Client: My target is a bacterial methylmalonyl-CoA epimerase: MLPDKDCILDHVAIAVSDLEKSIKIYEDLGLTFAAEREVVESQAVTTAFAAIDENAHIELLCPYGEDGPIHKYIAKKGEGIHHLCFKVPDVEKKAKELRDKGYVLLYDKASMGAGNCLVNFIHPKSTGGVLIEISQKL

The starting design is a 66-residue minibinder: NNLDENLTPEQREMLRMRAEALEAELMDMLNEYMDDGDDMSEEEERAYWDEFMRINKEFHEVLALL

In silico complex, binder last:
């Protein structure tokens, strides 16, 4: 039994070059991808997602075009885990708490992300090299 | 700031496009740090952080005009 927490895993985002090939990998593990795809134009990616449990999912990020941040990431680092996202009840409150502790956040005010969520990112300098997203479902 | 008094739809769109470009550049820098941060010299890391903070400041200044 997991303890109740205000901070729960929302997703693991994985940068991939071939969406259908990558979907097959996780389907072979036993996950089922939703039929829907989402386009995130700000990052120039097509996304696919598969639930892991009632709260968390795998999010595949597949770039289209040649000038988005995920395309550049893959060109330099290859495919792999891009970021972790944690769902919090109040992203602005969490961001303030983190700033007060010396973390650097990307946004001064949370940005609207996919799925009607407010989001922010913690610069990986503060986290030992891991890109962490925090999100709040509206 | 003369844009604050008479911001036209065109001026607002130009500022929005600038903000999007700055945000994309910041995201690129986050990604670069994930790969290159452990391998940076002290001088390289200082230059990286100075540039990140400069761009981040401009990004939020542009957002404040919108």
């Amino acid at each position: 039994m997991l303890p109740d927490k205000d901070c729960i895993l929302d997703h693991v985002a994985i940068a991939v070059s071939d969406l259908e090939k990558s979907i097959k990998i996780y389907e072979d593990l036993g996950l089922t991808f939703a039929a829907e795809r989402e386009v995130v134009e700000s990052q120039a990616v097509t996304t696919a997602f598969a639930a892991i449990d009632e709260n968390a999912h795998i999010e595949l990020l597949c770039p289209y075009g040649e000038d988005g941040p995920i395309h550049k990431y893959i060109a330099k680092k290859g495919e792999g885990i891009h970021h972790l996202c944690f769902k919090v009840p109040d992203v602005e409150k969490k961001a303030k708490e983190l700033r007060d502790k010396g973390y650097v956040l990307l946004y001064d005010k949370a940005s609207m992300g996919a799925g009607n969520c407010l989001v922010n990112f913690i610069h990986p300098k503060s986290t030992g090299g891991v890109l962490i997203e925090i999100s709040q479902k509206l | 700031n003369n844009l604050d008094e008479n911001l036209t739809p065109e001026q607002r769109e130009m500022l929005r496009m600038r903000a999007e470009a700055l945000e994309a550049e910041l995201m690129d820098m986050l990604n670069e740090y994930m790969d290159d941060g452990d391998d940076m010299s002290e001088e390289e890391e200082r230059a990286y952080w100075d540039e990140f903070m400069r761009i981040n400041k401009e990004f939020h200044e542009v957002l404040a005009l919108l």

How does it sit on the target?

Consultant: It uses two helices. On the first, Leu30 and Met34 lie against the target's Pro124 and Leu131, while Asp28 and Asp36 pair with target lysines. On the second, Tyr48, Trp49 and Phe52 gather around the target's His123, and Asn56, Phe59 and His60 follow the target loop from Leu106 to Asp108. These structures are models, and every effect on binding is an estimate that no experiment has tested.

Client: What does L30M do?

Consultant: It is predicted to boost binding and becomes the current lead. Methionine keeps leucine's contacts with the target's Leu106, His123, Pro124 and Leu131, and the binder's Met27 now reaches target Phe121. The flexible chain may fit this largely nonpolar patch more comfortably.

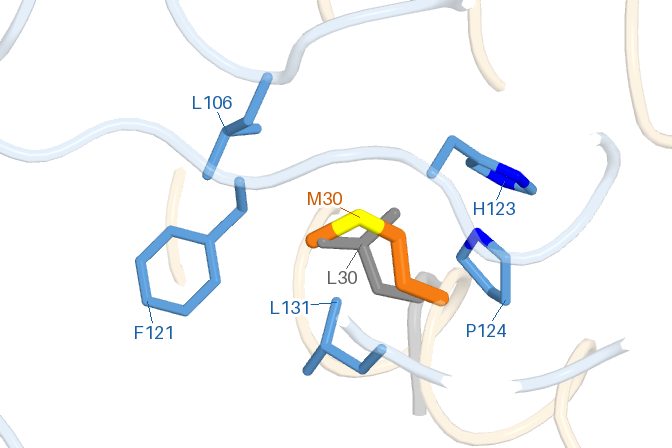
L30M beside target Leu106, Phe121, His123, Pro124 and Leu131, with the old side chain gray, the new one orange and target residues blue. Dashes in these pictures mark polar contacts in a single prediction; the description keeps to bonds found in a majority of the models.

Client: And M30T?

Consultant: That variant is expected to be a weaker binder, so Met30 stays. Threonine touches the same target residues, but other contacts shift, with binder Tyr33 leaving target Pro124. A hydroxyl group probably suits this greasy spot poorly.

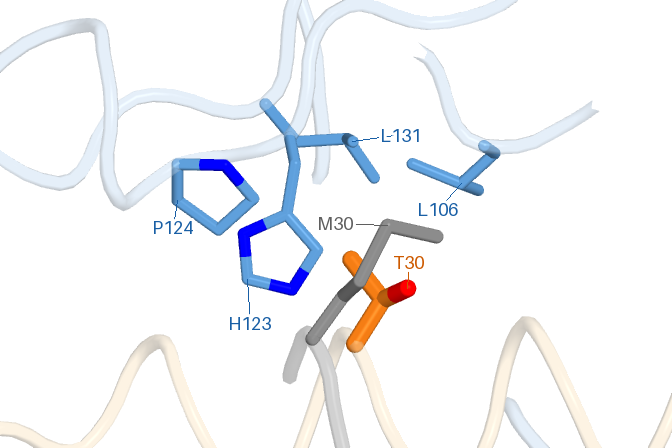
M30T with target Leu106, His123, Pro124 and Leu131.

Client: What about F52M, on the second helix?

Consultant: It is predicted to diminish binding. Phe52 rests against the target's His123, whereas methionine turns to target Leu106, and the binder's Met30 loses His123 too. An aromatic ring may be the better partner for that histidine.

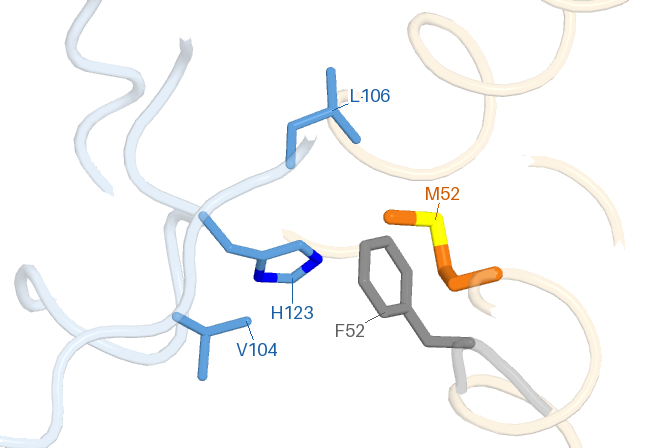
F52M with target Val104, Leu106 and His123.

Client: How does N56L fare?

Consultant: This variant is expected to be a stronger binder, making L30M+N56L the current lead. Asparagine hydrogen-bonds to the backbone of the target's Leu106, and leucine packs against that residue instead. Binder Met34 also gains target His82. Covering nonpolar surface plausibly outweighs a hydrogen bond that water could supply.

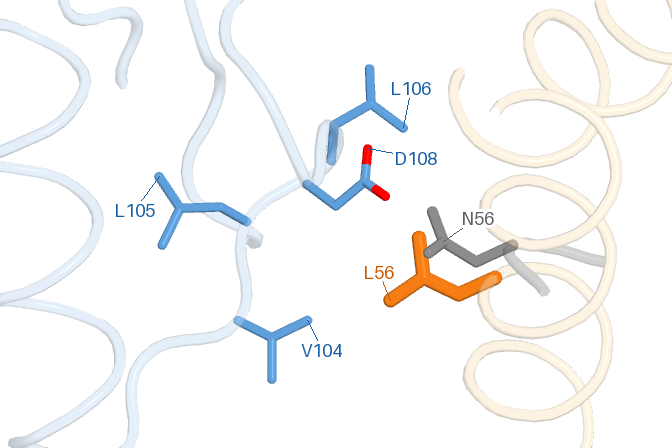
N56L with target Val104, Leu105, Leu106 and Asp108.

Client: What happens with D4K?

Consultant: Predicted binding is about the same, and the mutation is not kept. Neither residue makes a lasting target contact from this binder loop, which may be why reversing the charge matters little.

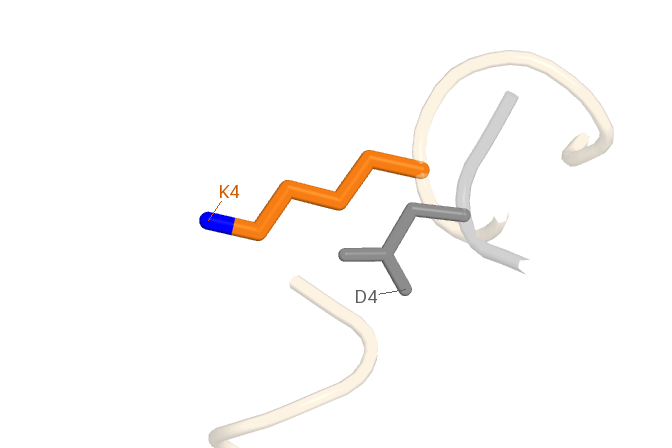
D4K, with no target residue near enough to show.

Client: What does M30V do?

Consultant: It is expected to bind about as well as the current lead, which keeps Met30. Valine holds on to the target's Pro124 and Leu131 but gives up Leu106 and His123. Since it resembles threonine in shape, nonpolar character may matter more than reach here, although the two variants also differ at binder position 56.

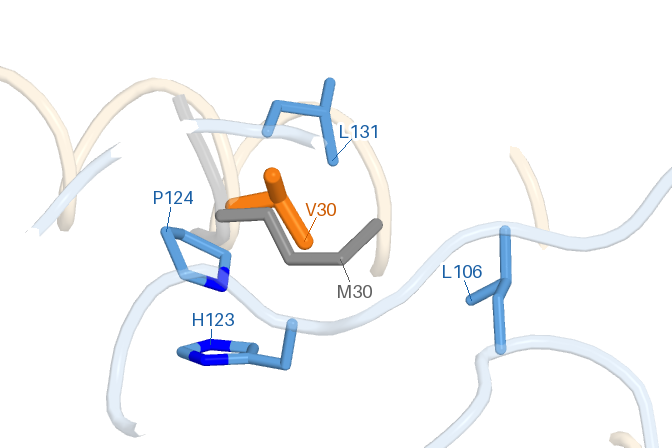
M30V with target Leu106, His123, Pro124 and Leu131.

Client: And E23L, on the first helix?

Consultant: No real change in binding is predicted, so Glu23 remains. Glutamate lies against the target's Tyr107 and hydrogen-bonds to it, while leucine contacts neighboring Leu106. The loss and gain may roughly cancel.

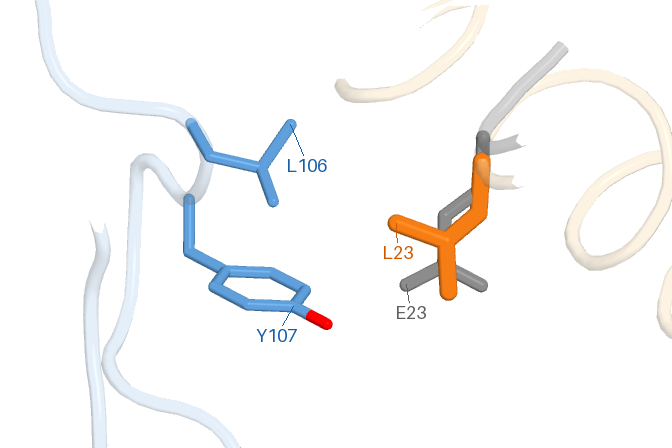
E23L with target Leu106 and Tyr107.

Client: What about M30G?

Consultant: This variant is expected to be a far weaker binder. Where methionine presses against the target's Leu106, His123 and Pro124, glycine only grazes the latter two. Removing the side chain probably leaves a hollow in the interface, and glycine may also loosen the helix.

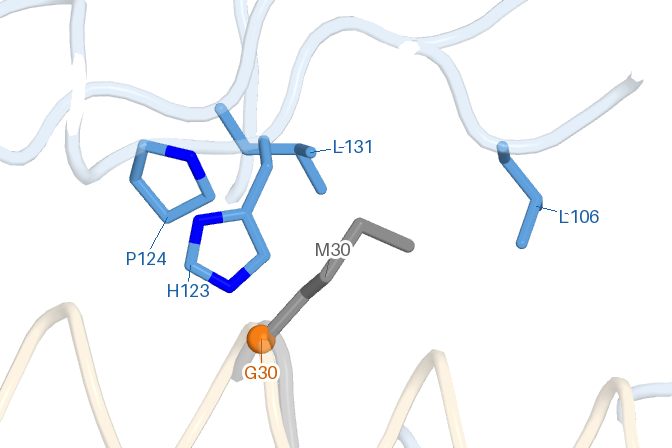
M30G with target Leu106, His123, Pro124 and Leu131.

Client: How does E32Q compare?

Consultant: Binding is predicted to stay level, and the current lead stands. Glu32, on the first helix, has a backbone hydrogen bond with the target's Lys77. Glutamine lacks it and only brushes target Lys76, but binder Asp36 gains a salt bridge to that lysine, perhaps compensating.

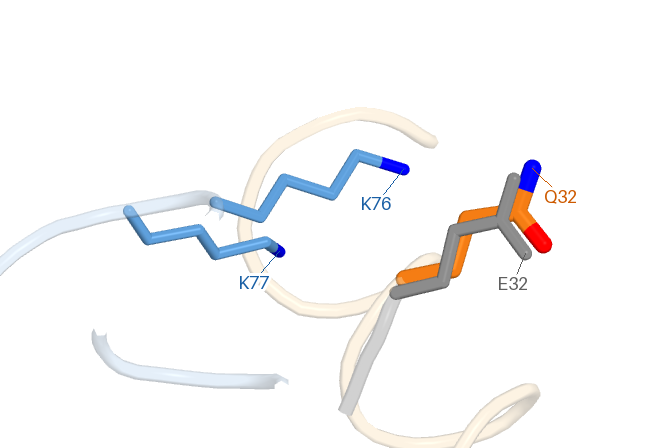
E32Q with target Lys76 and Lys77.

Client: What is the effect of F59L?

Consultant: It is predicted to diminish binding sharply. From the second helix, Phe59 spans the target's Leu106 and Tyr107, while leucine reaches only Tyr107. New contacts with that tyrosine from the binder's His60 and Leu63 do not make up the difference, suggesting that the broad ring is important for covering this loop.

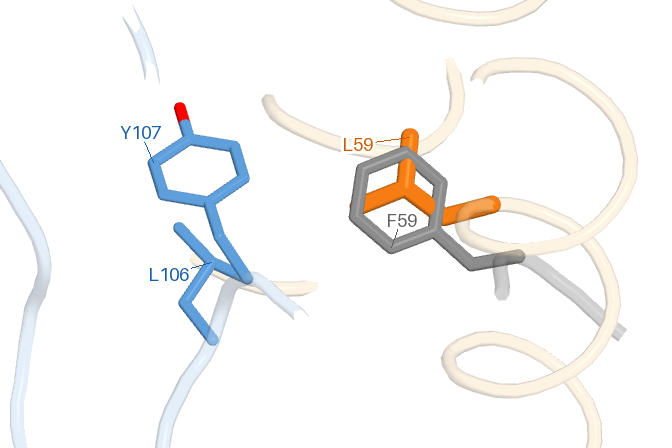
F59L with target Leu106 and Tyr107.

Client: And F52Y?

Consultant: Comparable binding is expected, so Phe52 is retained. Tyrosine sits against the target's His123 just as phenylalanine does. Taken with F52M, this suggests that the ring matters and an added hydroxyl is tolerated.

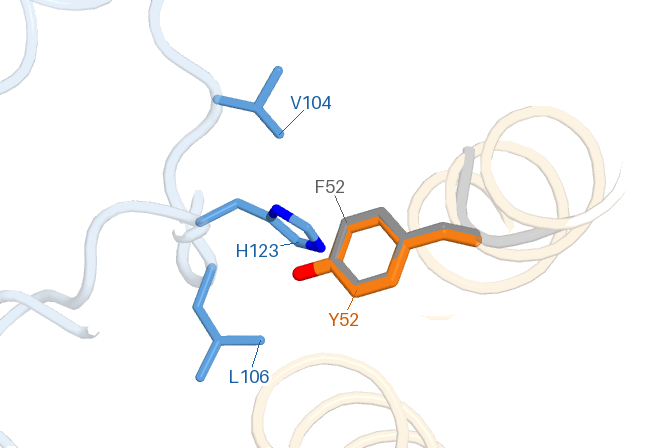
F52Y with target Val104, Leu106 and His123.

Client: How does M30S fare?

Consultant: It is expected to be a weaker binder than the current lead. Serine loses methionine's contact with the target's Leu106 and scarcely reaches His123 and Pro124. As with threonine, a short polar side chain seems a poor match for this patch.

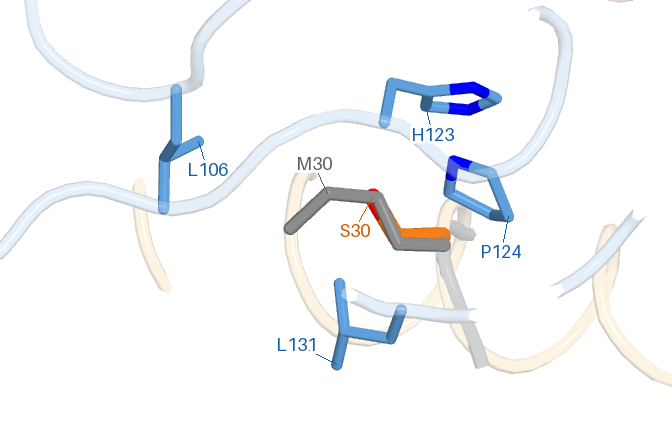
M30S with target Leu106, His123, Pro124 and Leu131.

Client: What about M27L?

Consultant: Predicted binding hardly moves, and Met27 stays. This first-helix methionine only skims the target's Leu106 and Leu131, whereas leucine settles against target Pro69 and Leu106. The contacts do not explain why closer packing brings no gain.

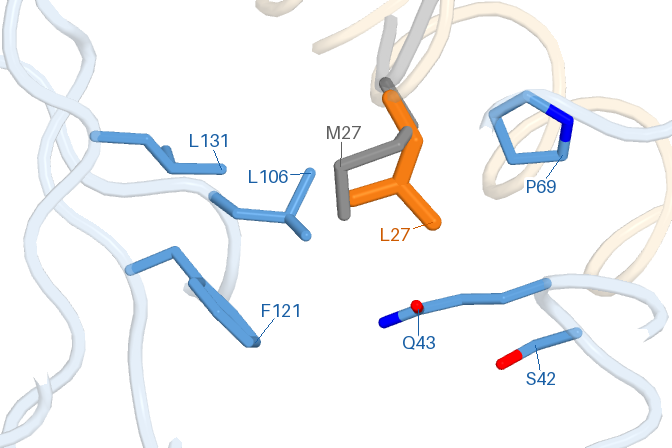
M27L with nearby target residues, including Pro69, Leu106, Phe121 and Leu131.

Client: What does D35V do?

Consultant: The mutation is predicted to boost binding, so the current lead becomes L30M+N56L+D35V. Asp35, on the first helix, makes a backbone-to-backbone hydrogen bond with the target's Gly129. Valine instead nestles against target Tyr73, Lys76 and Lys77, and binder Asp36 gains a salt bridge to Lys76. Lysines have long hydrocarbon stems, so valine probably suits those stems and the tyrosine ring while its neighbor pairs with a charged tip.

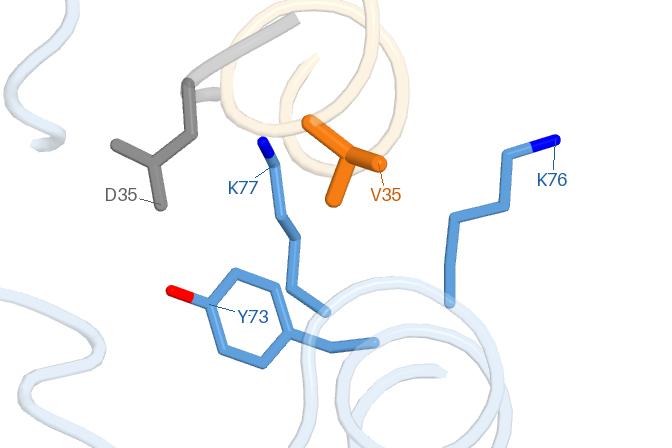
D35V with target Tyr73, Lys76 and Lys77, the old binder laid onto the new pose.

Client: And D4K in this background?

Consultant: Again, binding is expected to be essentially unchanged, and Asp4 stays. The loop position still has no stable contact with the target, whichever charge it carries.

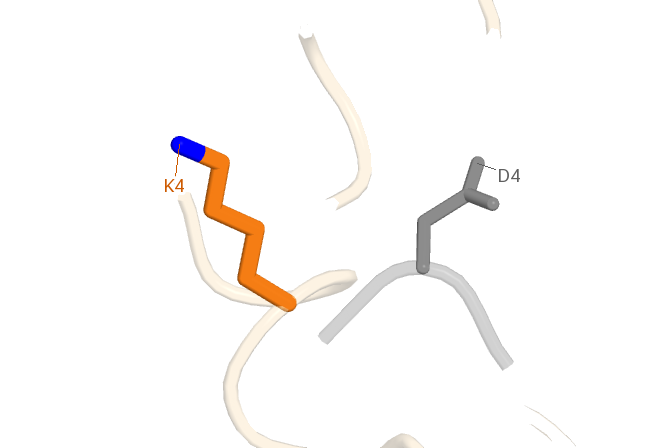
D4K, with the old binder laid onto the new pose and no target residue close enough to draw.

Client: What happens with L56Y?

Consultant: Tyrosine is predicted to diminish binding, so Leu56 remains. It keeps the contact with the target's Leu106 and adds a hydrogen bond to target Asp108, so the contacts alone do not explain the drop. Both asparagine and tyrosine form hydrogen bonds here yet trail leucine, which suggests a preference for a medium-sized nonpolar side chain.

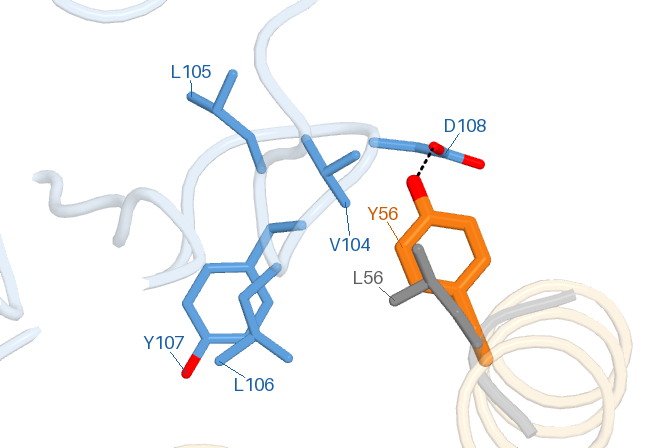
L56Y with the target loop from Val104 to Asp108.

Client: Which design comes out best overall?

Consultant: L30M+N56L+D35V, which is expected to be a far stronger binder than the starting design. Its sequence is: NNLDENLTPEQREMLRMRAEALEAELMDMMNEYMVDGDDMSEEEERAYWDEFMRILKEFHEVLALL

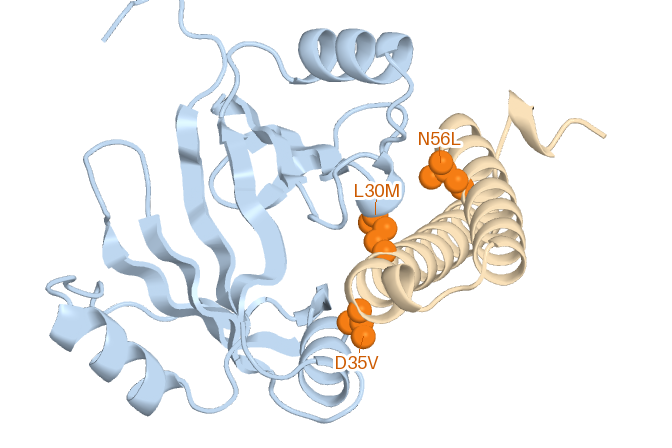
The final complex, with the target pale blue, the binder pale orange and the side chains of L30M+N56L+D35V as orange spheres.

Client: So what does this target want from a binder?

Consultant: The predictions favor nonpolar cover for the target's Leu106, His123, Pro124 and Leu131. On the binder, that means methionine at position 30, with valine a comparable option, phenylalanine or tyrosine at 52, leucine at 56 and phenylalanine at 59. Valine at 35 extends the packing to the target's Tyr73 and nearby lysines. The binder's Tyr33, Met34, Tyr48 and Trp49 also line the modeled interface, and Asp28, Asp36 and Glu45 pair with target lysines, though no variant tests these positions.

Above all, the predictions argue against glycine at binder position 30 and leucine at 59. They also disfavor serine or threonine at 30, methionine at 52, and trading leucine at 56 for asparagine or tyrosine. The mutations at 4, 23, 27 and 32 make little predicted difference.